# Reading an Interface Edit by Edit: A Two-Helix Minibinder on a CheB-Type Methylesterase Domain

The target is the CheB-type methylesterase domain of protein-glutamate methylesterase/protein-glutamine glutaminase 3 from *Anaeromyxobacter dehalogenans*. Enzymes of this family remove methyl groups from bacterial chemotaxis receptors. The binder is a minibinder of 64 residues.

Target sequence: DVPRGRVVAVAASTGGPAALQRILARLPAALPAPLLVVQHIALGFAEGFARWLASAGPLPARVARDGLLLEPGVVHVAPDDRHLGVSADGTRATVTDAAPVGGFRPSGTPLFRSVAAAYGAGAVGVILSGMGRDGVEGLADLRRAGGRVVAQEAASCAVDGMPGAARAAGLADAVLAPDAIADRLALWLRR

Starting design: RSPAARARLRRESERLMAEFRARIAELERLIARVGPDGPEGRAASREIRSLESQIATVAGTIKQ

Predicted complex (target, then binder):
């Protein structure tokens, strides 16, 4: 079973693949939490992207399916043109076709809201390089639920829109480059 | 990083970039058919720019 009470949720857009590659290459193989990833990417590429993420480091990665059991140390990528979340008890992925959020499906906001509701203080939200502000409202909910937030630092971003917006809103508990994000996740998940 | 792990990352990166390039070629053909200035052409142009950006970021990961 997934170790109860911990999850990592990630939202990324332009420059996200590079940041994710660095993070995943550095995370330990025995990470005690599932990772859920929303990456804004052109329609039809979710499978290829998941395969590529699996090649980045020691963690397996797959495109999420509705109802799939969330296991520690596994990366779950949002499917094309669907929203990714977690079940109310936190044990399974949810995949829904609700309307786009701010023009995005998948969107980081419903992902962050979902993990906030299911995991509370056990949730960690990560917002990476990307244009716009997708995910920021969800991070506010995640932080209100007691979860922790990491935003990618500006100098390491290809586009400092999404993490910049999270920082400007006062939501980040840590502001870090990708390698340091990996180290911080490993530290925070040991609780 | 082991040499095998670096090789796998390179192979999967090249595969993903090839998929992006194939989609760009499809979109360029669409633009040639429908013109660049209508709603379909403008949407295709936006997608091409996004795919080119993603190619650049993936290419960066295999160049270290």

The structures and binding effects described here are all computed estimates, and only experiments could confirm them.

The site on the target is mostly helical, with loops at its edges. Its centre is greasy and aromatic: Phe45, Phe49 and Trp52, with Gly48 between them. Target Arg51 adds a positive charge beside this patch, and Ser55 and Ala56 continue the surface. On one side lies a loop running from Ile41 to Gly44; on another, a stretch from Thr14 to Ala18 leads to Gln21.

The binder meets this surface with two helices. In the starting design, helix 1 supplies Leu9, Leu16 and Phe20 to the greasy patch, while Glu12 and Glu19 form salt bridges with target Arg51. Ser13 hydrogen-bonds to target Trp52, and Arg23 hydrogen-bonds to the backbone of target Leu43. Helix 2 adds Leu51, Gln54, Val58 and Thr61. Each design below is compared with the running best, which at first is the starting design.

## 1. Leu16 to Phe, Ala22 to Arg, Thr57 to Glu

Leu16, in the middle of helix 1, lies against target Gly48 and Trp52. Ala22, further along the same helix, has no lasting contact with the target. Thr57, on helix 2, makes only light contact with target Gly15, Pro17 and Ala18. The three swaps are made together.

This design ranks better than the starting design and becomes the running best, so all three swaps are carried forward. Phe16 now reaches target Ile41, Phe45 and Phe49 as well as Gly48 and Trp52. Glu57 sits against target Thr14 and hydrogen-bonds to the backbone of Gly15. Arg22 still finds no lasting partner, and the binder's Phe20 gives up its contact with Ile41. A larger aromatic side chain plausibly suits this aromatic patch, but the swaps came together, so the gain cannot be assigned to any one of them.

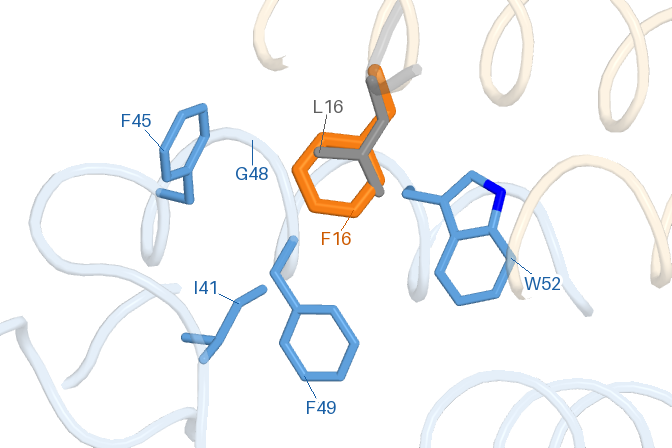
Close-up of Leu16 to Phe, with the old side chain in gray, the new one in orange and target residues Ile41, Phe45, Gly48, Phe49 and Trp52 in blue. Throughout, dashed lines are the polar contacts of just the one model drawn; the text follows the consensus of the predictions, so the two can differ.

## 2. Phe20 to Met, Gln64 to Met

Phe20, on helix 1, rests on target Phe45. Gln64, in the loop that ends the binder, only grazes target Arg22. Both become Met, which is flexible and greasy.

Predicted binding is unchanged, and the running best stays as it was. Met20 still covers target Phe45, while Met64 has no lasting contact. Small shifts appear elsewhere: the binder's Leu51, Gln54 and Glu57 gain contacts with target Ala42, Ile41 and Pro17 respectively, and Glu19 loses its contact with Phe45. One greasy side chain probably replaces another here at little cost.

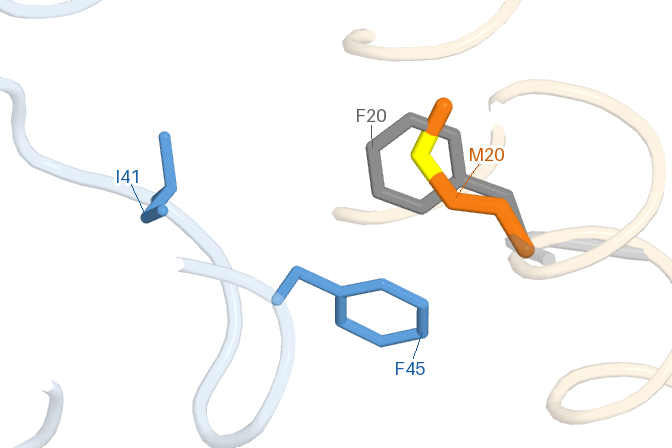
Close-up of Phe20 to Met, with target residues Ile41 and Phe45.

## 3. Leu9 to Phe

Leu9 sits near the start of helix 1, where in the running best it touches target Gln21. This single swap exchanges a branched greasy side chain for a larger, aromatic one.

The design ranks better and becomes the new running best, with Phe9 carried forward. Phe9 keeps Gln21 and adds target Trp52, Ser55 and Ala56. Because nothing else changed, the predicted gain belongs to this swap. The likely reason is size: Phe covers more of the surface than Leu did.

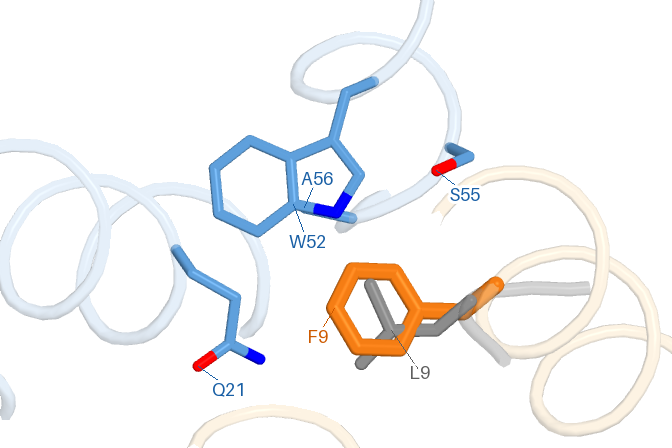
Close-up of Leu9 to Phe, with target residues Gln21, Trp52, Ser55 and Ala56.

## 4. Phe9 to Met, Phe20 to Leu, Arg23 to Met

All three positions lie on helix 1. Phe9 covers target Gln21, Trp52, Ser55 and Ala56; Phe20 rests on target Phe45; and Arg23 touches Phe45 while hydrogen-bonding to the backbone of target Leu43. The swaps remove two aromatic rings and one positive charge.

This design ranks far worse, and the running best is kept. The prediction does not settle on a placement for the binder, so no new contacts can be read. Met23 cannot offer the hydrogen bond that Arg23's side chain makes, which may contribute, but the three swaps cannot be separated.

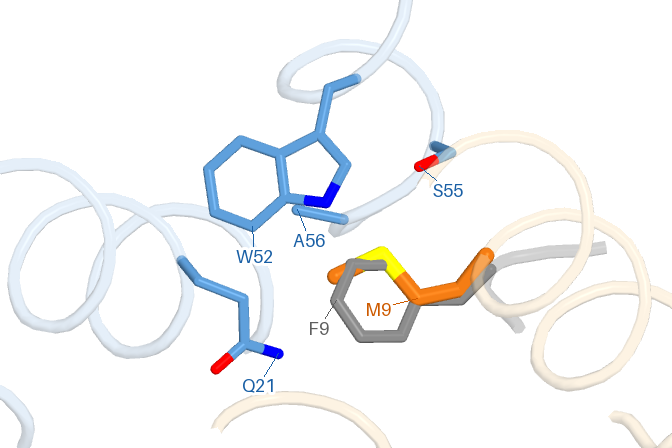
Close-up of Phe9 to Met, with target residues Gln21, Trp52, Ser55 and Ala56.

## 5. Phe20 to His

Here Phe20 is changed alone. It lies against target Phe45, and His offers a smaller, more polar ring.

The design ranks about level with the running best, which does not change. His20 still touches target Phe45, although the binder's Phe16 and Glu19 both lose their contacts with that residue. His is still aromatic, which may be why the swap is tolerated.

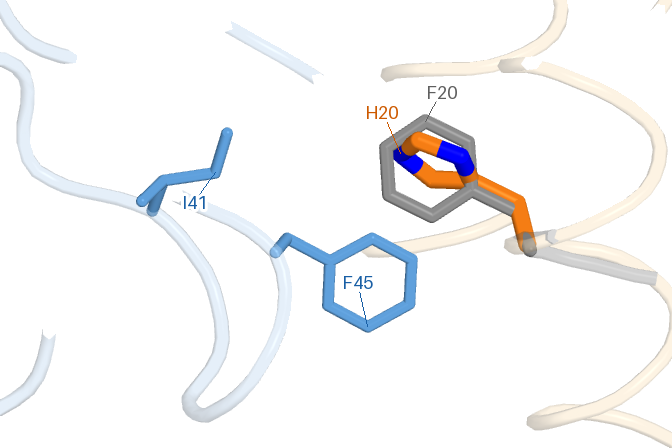
Close-up of Phe20 to His, with target residues Ile41 and Phe45.

## 6. Phe9 to Asn, Leu51 to Ala, Thr61 to Ala

Phe9 on helix 1 covers target Gln21, Trp52, Ser55 and Ala56. On helix 2, Leu51 rests on target Phe45, and Thr61 touches target Ala18, Gln21 and Trp52. Every swap here gives a smaller side chain, and Asn is also polar.

Predicted binding is greatly reduced, and the running best stands. Asn9 keeps only target Ser55, to which it also hydrogen-bonds. Ala51 has no lasting contact, and Ala61 retains only Trp52. The binder's Phe20 gains Ile41, evidently without making up the difference. Lost greasy surface is the likely cause, shared among the three positions in unknown proportions.

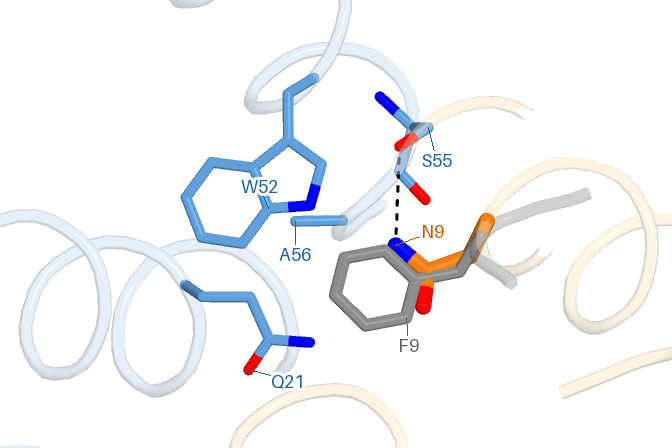
Close-up of Phe9 to Asn, with target residues Gln21, Trp52, Ser55 and Ala56.

## 7. Arg1 to Met

Arg1 is the first residue of the binder, in a loop before helix 1. In the running best it has no lasting contact with the target. Met removes its charge.

Predicted binding is unchanged, and Arg1 stays. Met1 makes only light contact with target Ser55 and Ala56, probably too little to matter.

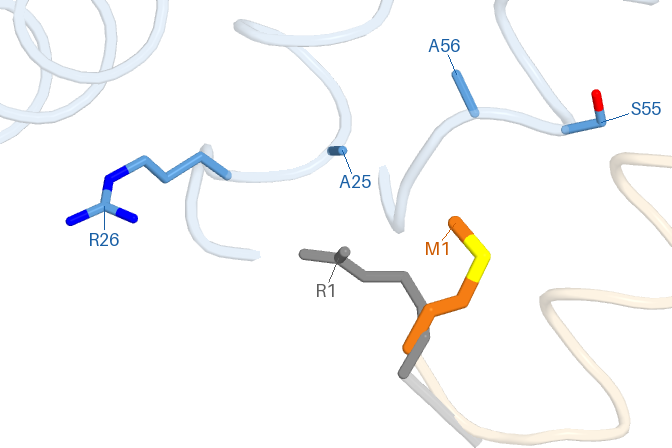
Close-up of Arg1 to Met, with target residues Ala25, Arg26, Ser55 and Ala56.

## 8. Phe9 to Val, Glu19 to Arg, Glu57 to Asp

Phe9 holds its usual place over target Gln21, Trp52, Ser55 and Ala56. Glu19, on helix 1, touches target Phe45 in the running best. Glu57, on helix 2, hydrogen-bonds to the backbones of target Gly15 and Ala18 and also touches Pro17. The swaps shorten position 9, reverse the charge at 19, and shorten the acid at 57.

The design ranks far worse and is set aside. Val9 makes only slight contact and no longer reaches target Trp52. Asp57 keeps its hydrogen bond to Gly15 but loses Ala18, as might be expected of a shorter side chain. Arg19, by contrast, gains a hydrogen bond to the backbone of target Gly44, and the binder's Gln54 gains one to the backbone of Ala42 along with contact to Ile41. Phe20 also gains Ile41. These additions do not rescue the prediction, and the contacts alone cannot say which swap costs most.

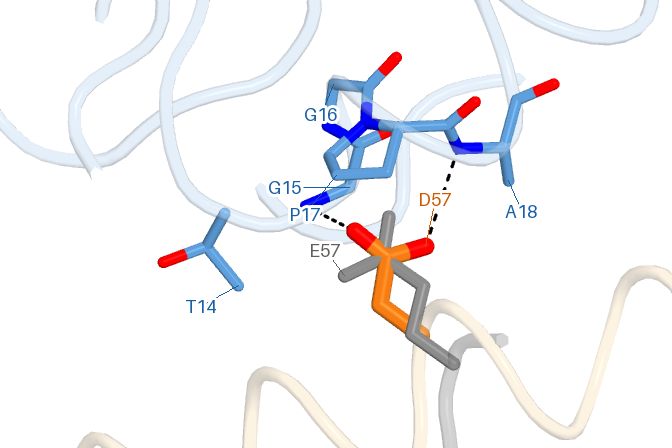
Close-up of Glu57 to Asp, with target residues Thr14, Gly15, Gly16, Pro17 and Ala18.

## 9. Glu52 to Ser

Glu52 lies on helix 2 and has no lasting contact with the target. Ser is smaller and uncharged.

The design ranks about the same, and Glu52 is kept. Ser52 makes no lasting contact either, which fits a position that takes little part in the interface.

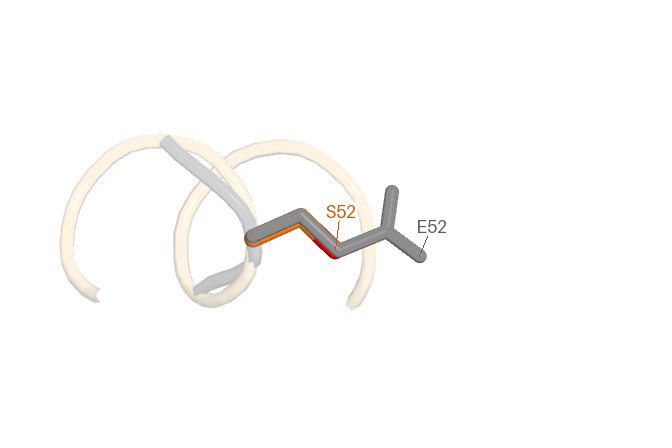
Close-up of Glu52 to Ser, with no target residue close enough to be drawn.

## 10. Ser13 to Ile, Phe20 to Trp, Glu57 to Trp

Ser13, on helix 1, hydrogen-bonds to target Trp52. Phe20 rests on target Phe45, and Glu57 holds the backbones of target Gly15 and Ala18. All three swaps bring in larger, greasier side chains.

This design ranks far worse, leaving the running best in place. Again the binder has no settled predicted placement, so the new side chains cannot be assigned contacts. Ile13 cannot make the side-chain hydrogen bond that Ser13 can, and Trp57 loses the acid's charge. Either may matter, as may the added bulk.

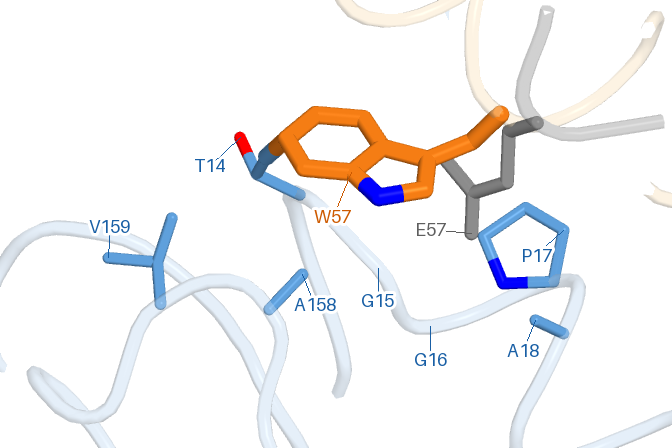
Close-up of Glu57 to Trp, with target residues Thr14, Gly15, Gly16, Pro17, Ala18, Ala158 and Val159.

## 11. Phe20 to Leu, Gln54 to Val

Phe20 lies against target Phe45. Gln54, on helix 2, makes light contact with target Ile41 and Ala42. Both swaps give compact, greasy side chains.

This design ranks better and becomes the running best, so Leu20 and Val54 are carried forward. Leu20 still rests on target Phe45, while Val54 has no lasting contact. The binder's Glu47 gains target Ala42, and Glu19 loses Phe45. These modest changes do not clearly explain the gain, and the two swaps were not tested apart.

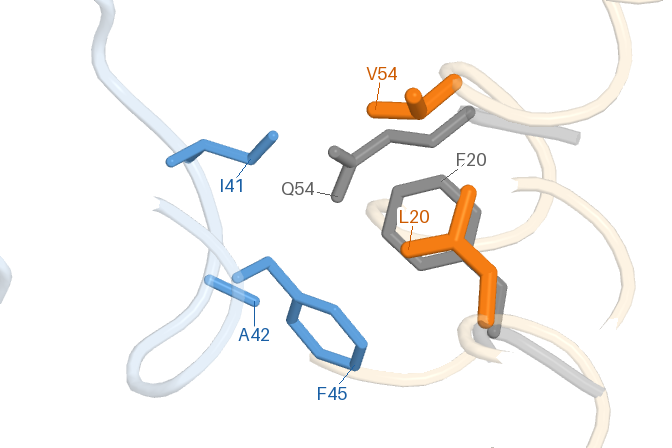
Close-up of Phe20 to Leu and Gln54 to Val, with target residues Ile41, Ala42 and Phe45.

## 12. Arg1 to Gln, Thr61 to Leu

In the new running best, Arg1 hydrogen-bonds to the backbone of target Ala56. Thr61, near the end of helix 2, touches target Ala18, Gln21 and Trp52. One swap removes a charge, and the other adds greasy bulk.

Predicted binding is unchanged, and neither swap is kept. Gln1 loses the contact with Ala56, while Leu61 touches the same three target residues as Thr61. The extra bulk apparently reaches nothing new.

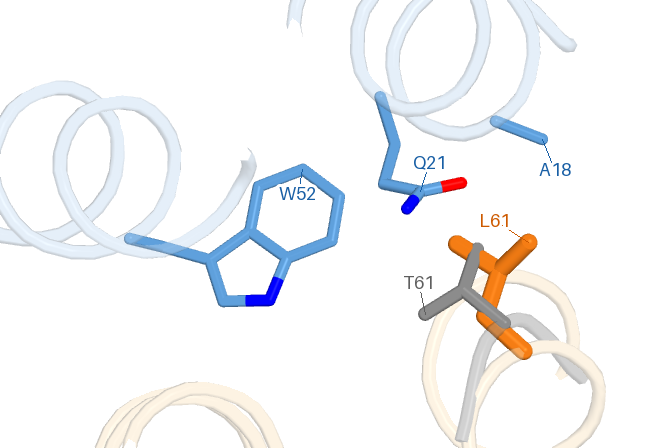
Close-up of Thr61 to Leu, with target residues Ala18, Gln21 and Trp52.

## 13. Arg1 to Met

This swap returns on the newer background, where Arg1 has its hydrogen bond to the backbone of target Ala56.

The design again ranks about the same, and Arg1 remains. Met1 lightly touches target Ser55 and Ala56 without the hydrogen bond. That bond, at the binder's end, seems to add little to the prediction.

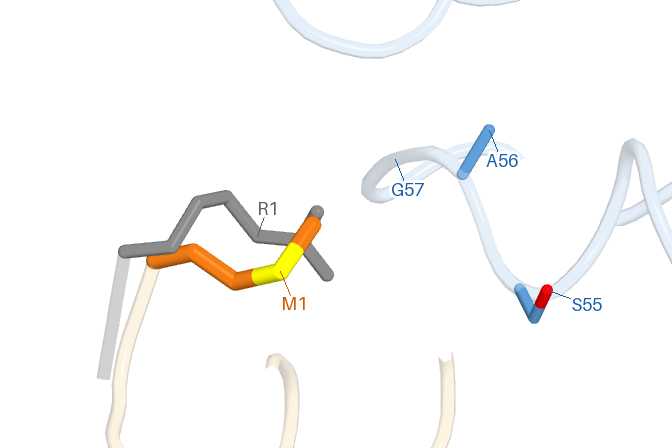
Close-up of Arg1 to Met, with target residues Ser55, Ala56 and Gly57.

## 14. Glu19 to Arg

Glu19 now forms a salt bridge with target Arg51. Arg reverses the charge, placing like charges in the same region.

Predicted binding is unchanged, and Glu19 stays. The salt bridge is gone; Arg19 makes light contact with target Gly44, Phe45 and Gly48, and the binder's Phe16 loses Phe45. The salt bridge may therefore count for little here, perhaps because Glu12 also pairs with Arg51.

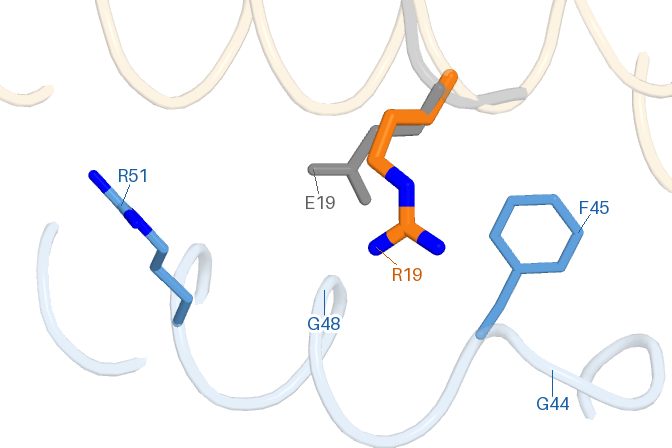
Close-up of Glu19 to Arg, with target residues Gly44, Phe45, Gly48 and Arg51.

## 15. Glu12 to Gln, Arg15 to Tyr, Glu19 to His

All three residues lie on helix 1 around target Arg51. Glu12 and Glu19 form salt bridges with it, and Glu12 also touches Ser55. Arg15 lies against Arg51 despite their like charges.

This design ranks about the same as the running best, which is retained. Gln12 keeps target Ser55 but loses Arg51, Tyr15 touches Arg51 only lightly, and His19 moves to Phe45. The binder's Arg8 also loses Ser55. Relief of the like charges at position 15 may offset the lost salt bridges, though the swaps were not separated.

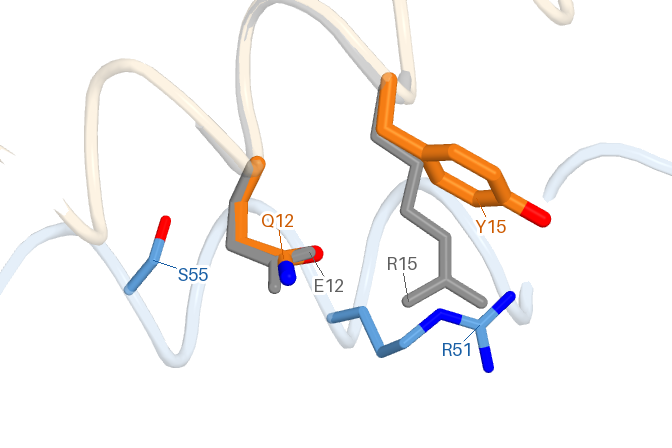
Close-up of Glu12 to Gln and Arg15 to Tyr, with target residues Arg51 and Ser55.

## The final design

The overall best is the design from trial 11. It differs from the start by Leu9 to Phe, Leu16 to Phe, Phe20 to Leu, Ala22 to Arg, Gln54 to Val and Thr57 to Glu, and it ranks far better in predicted binding.

Final design: RSPAARARFRRESERFMAELRRRIAELERLIARVGPDGPEGRAASREIRSLESVIAEVAGTIKQ

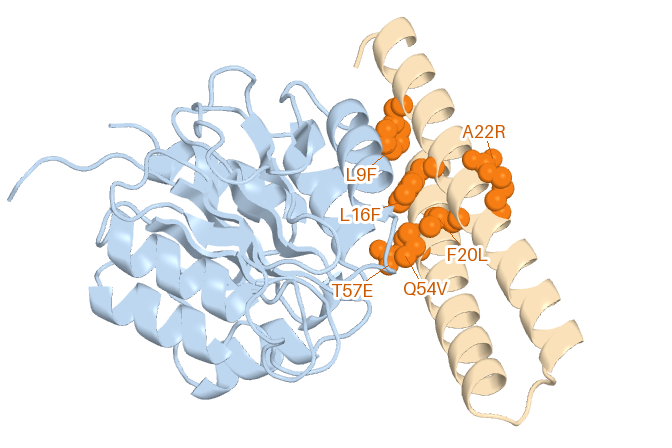
The whole final complex, with the target in pale blue, the binder in pale orange and the side chains that differ from the start as orange spheres.

## What this target wants from a binder

The predictions favor a helix that lays large greasy side chains along the target's aromatic patch. Position 9 is the clearest case: Phe improves on Leu by itself, and designs carrying Met, Asn or Val there all rank far worse, though always with other swaps alongside. Phe at position 16 fits the same pattern, but its share of the gain was never isolated.

Position 20 needs contact with target Phe45 more than any one side chain. Met and His do about as well as Phe, and Leu appears in the best design, though also in a poor one with other changes. Trp appears only in a poor combination, so it remains doubtful.

On helix 2, Glu57 suits the exposed backbone at target Gly15 and Ala18; Asp and Trp there appear only in designs that fall far behind. Leu51 and Thr61 are best kept from shrinking to Ala, though that advice rests on one combined design. Ser13 and Arg23, with their hydrogen bonds, also look worth keeping, on similarly shared evidence.

Charge around target Arg51 appears more forgiving, since losing salt bridges there leaves the prediction level. Positions 1 and 52 tolerate change but offer little gain. What the predictions advise against is trimming or adding polarity at position 9, especially while altering other contact residues.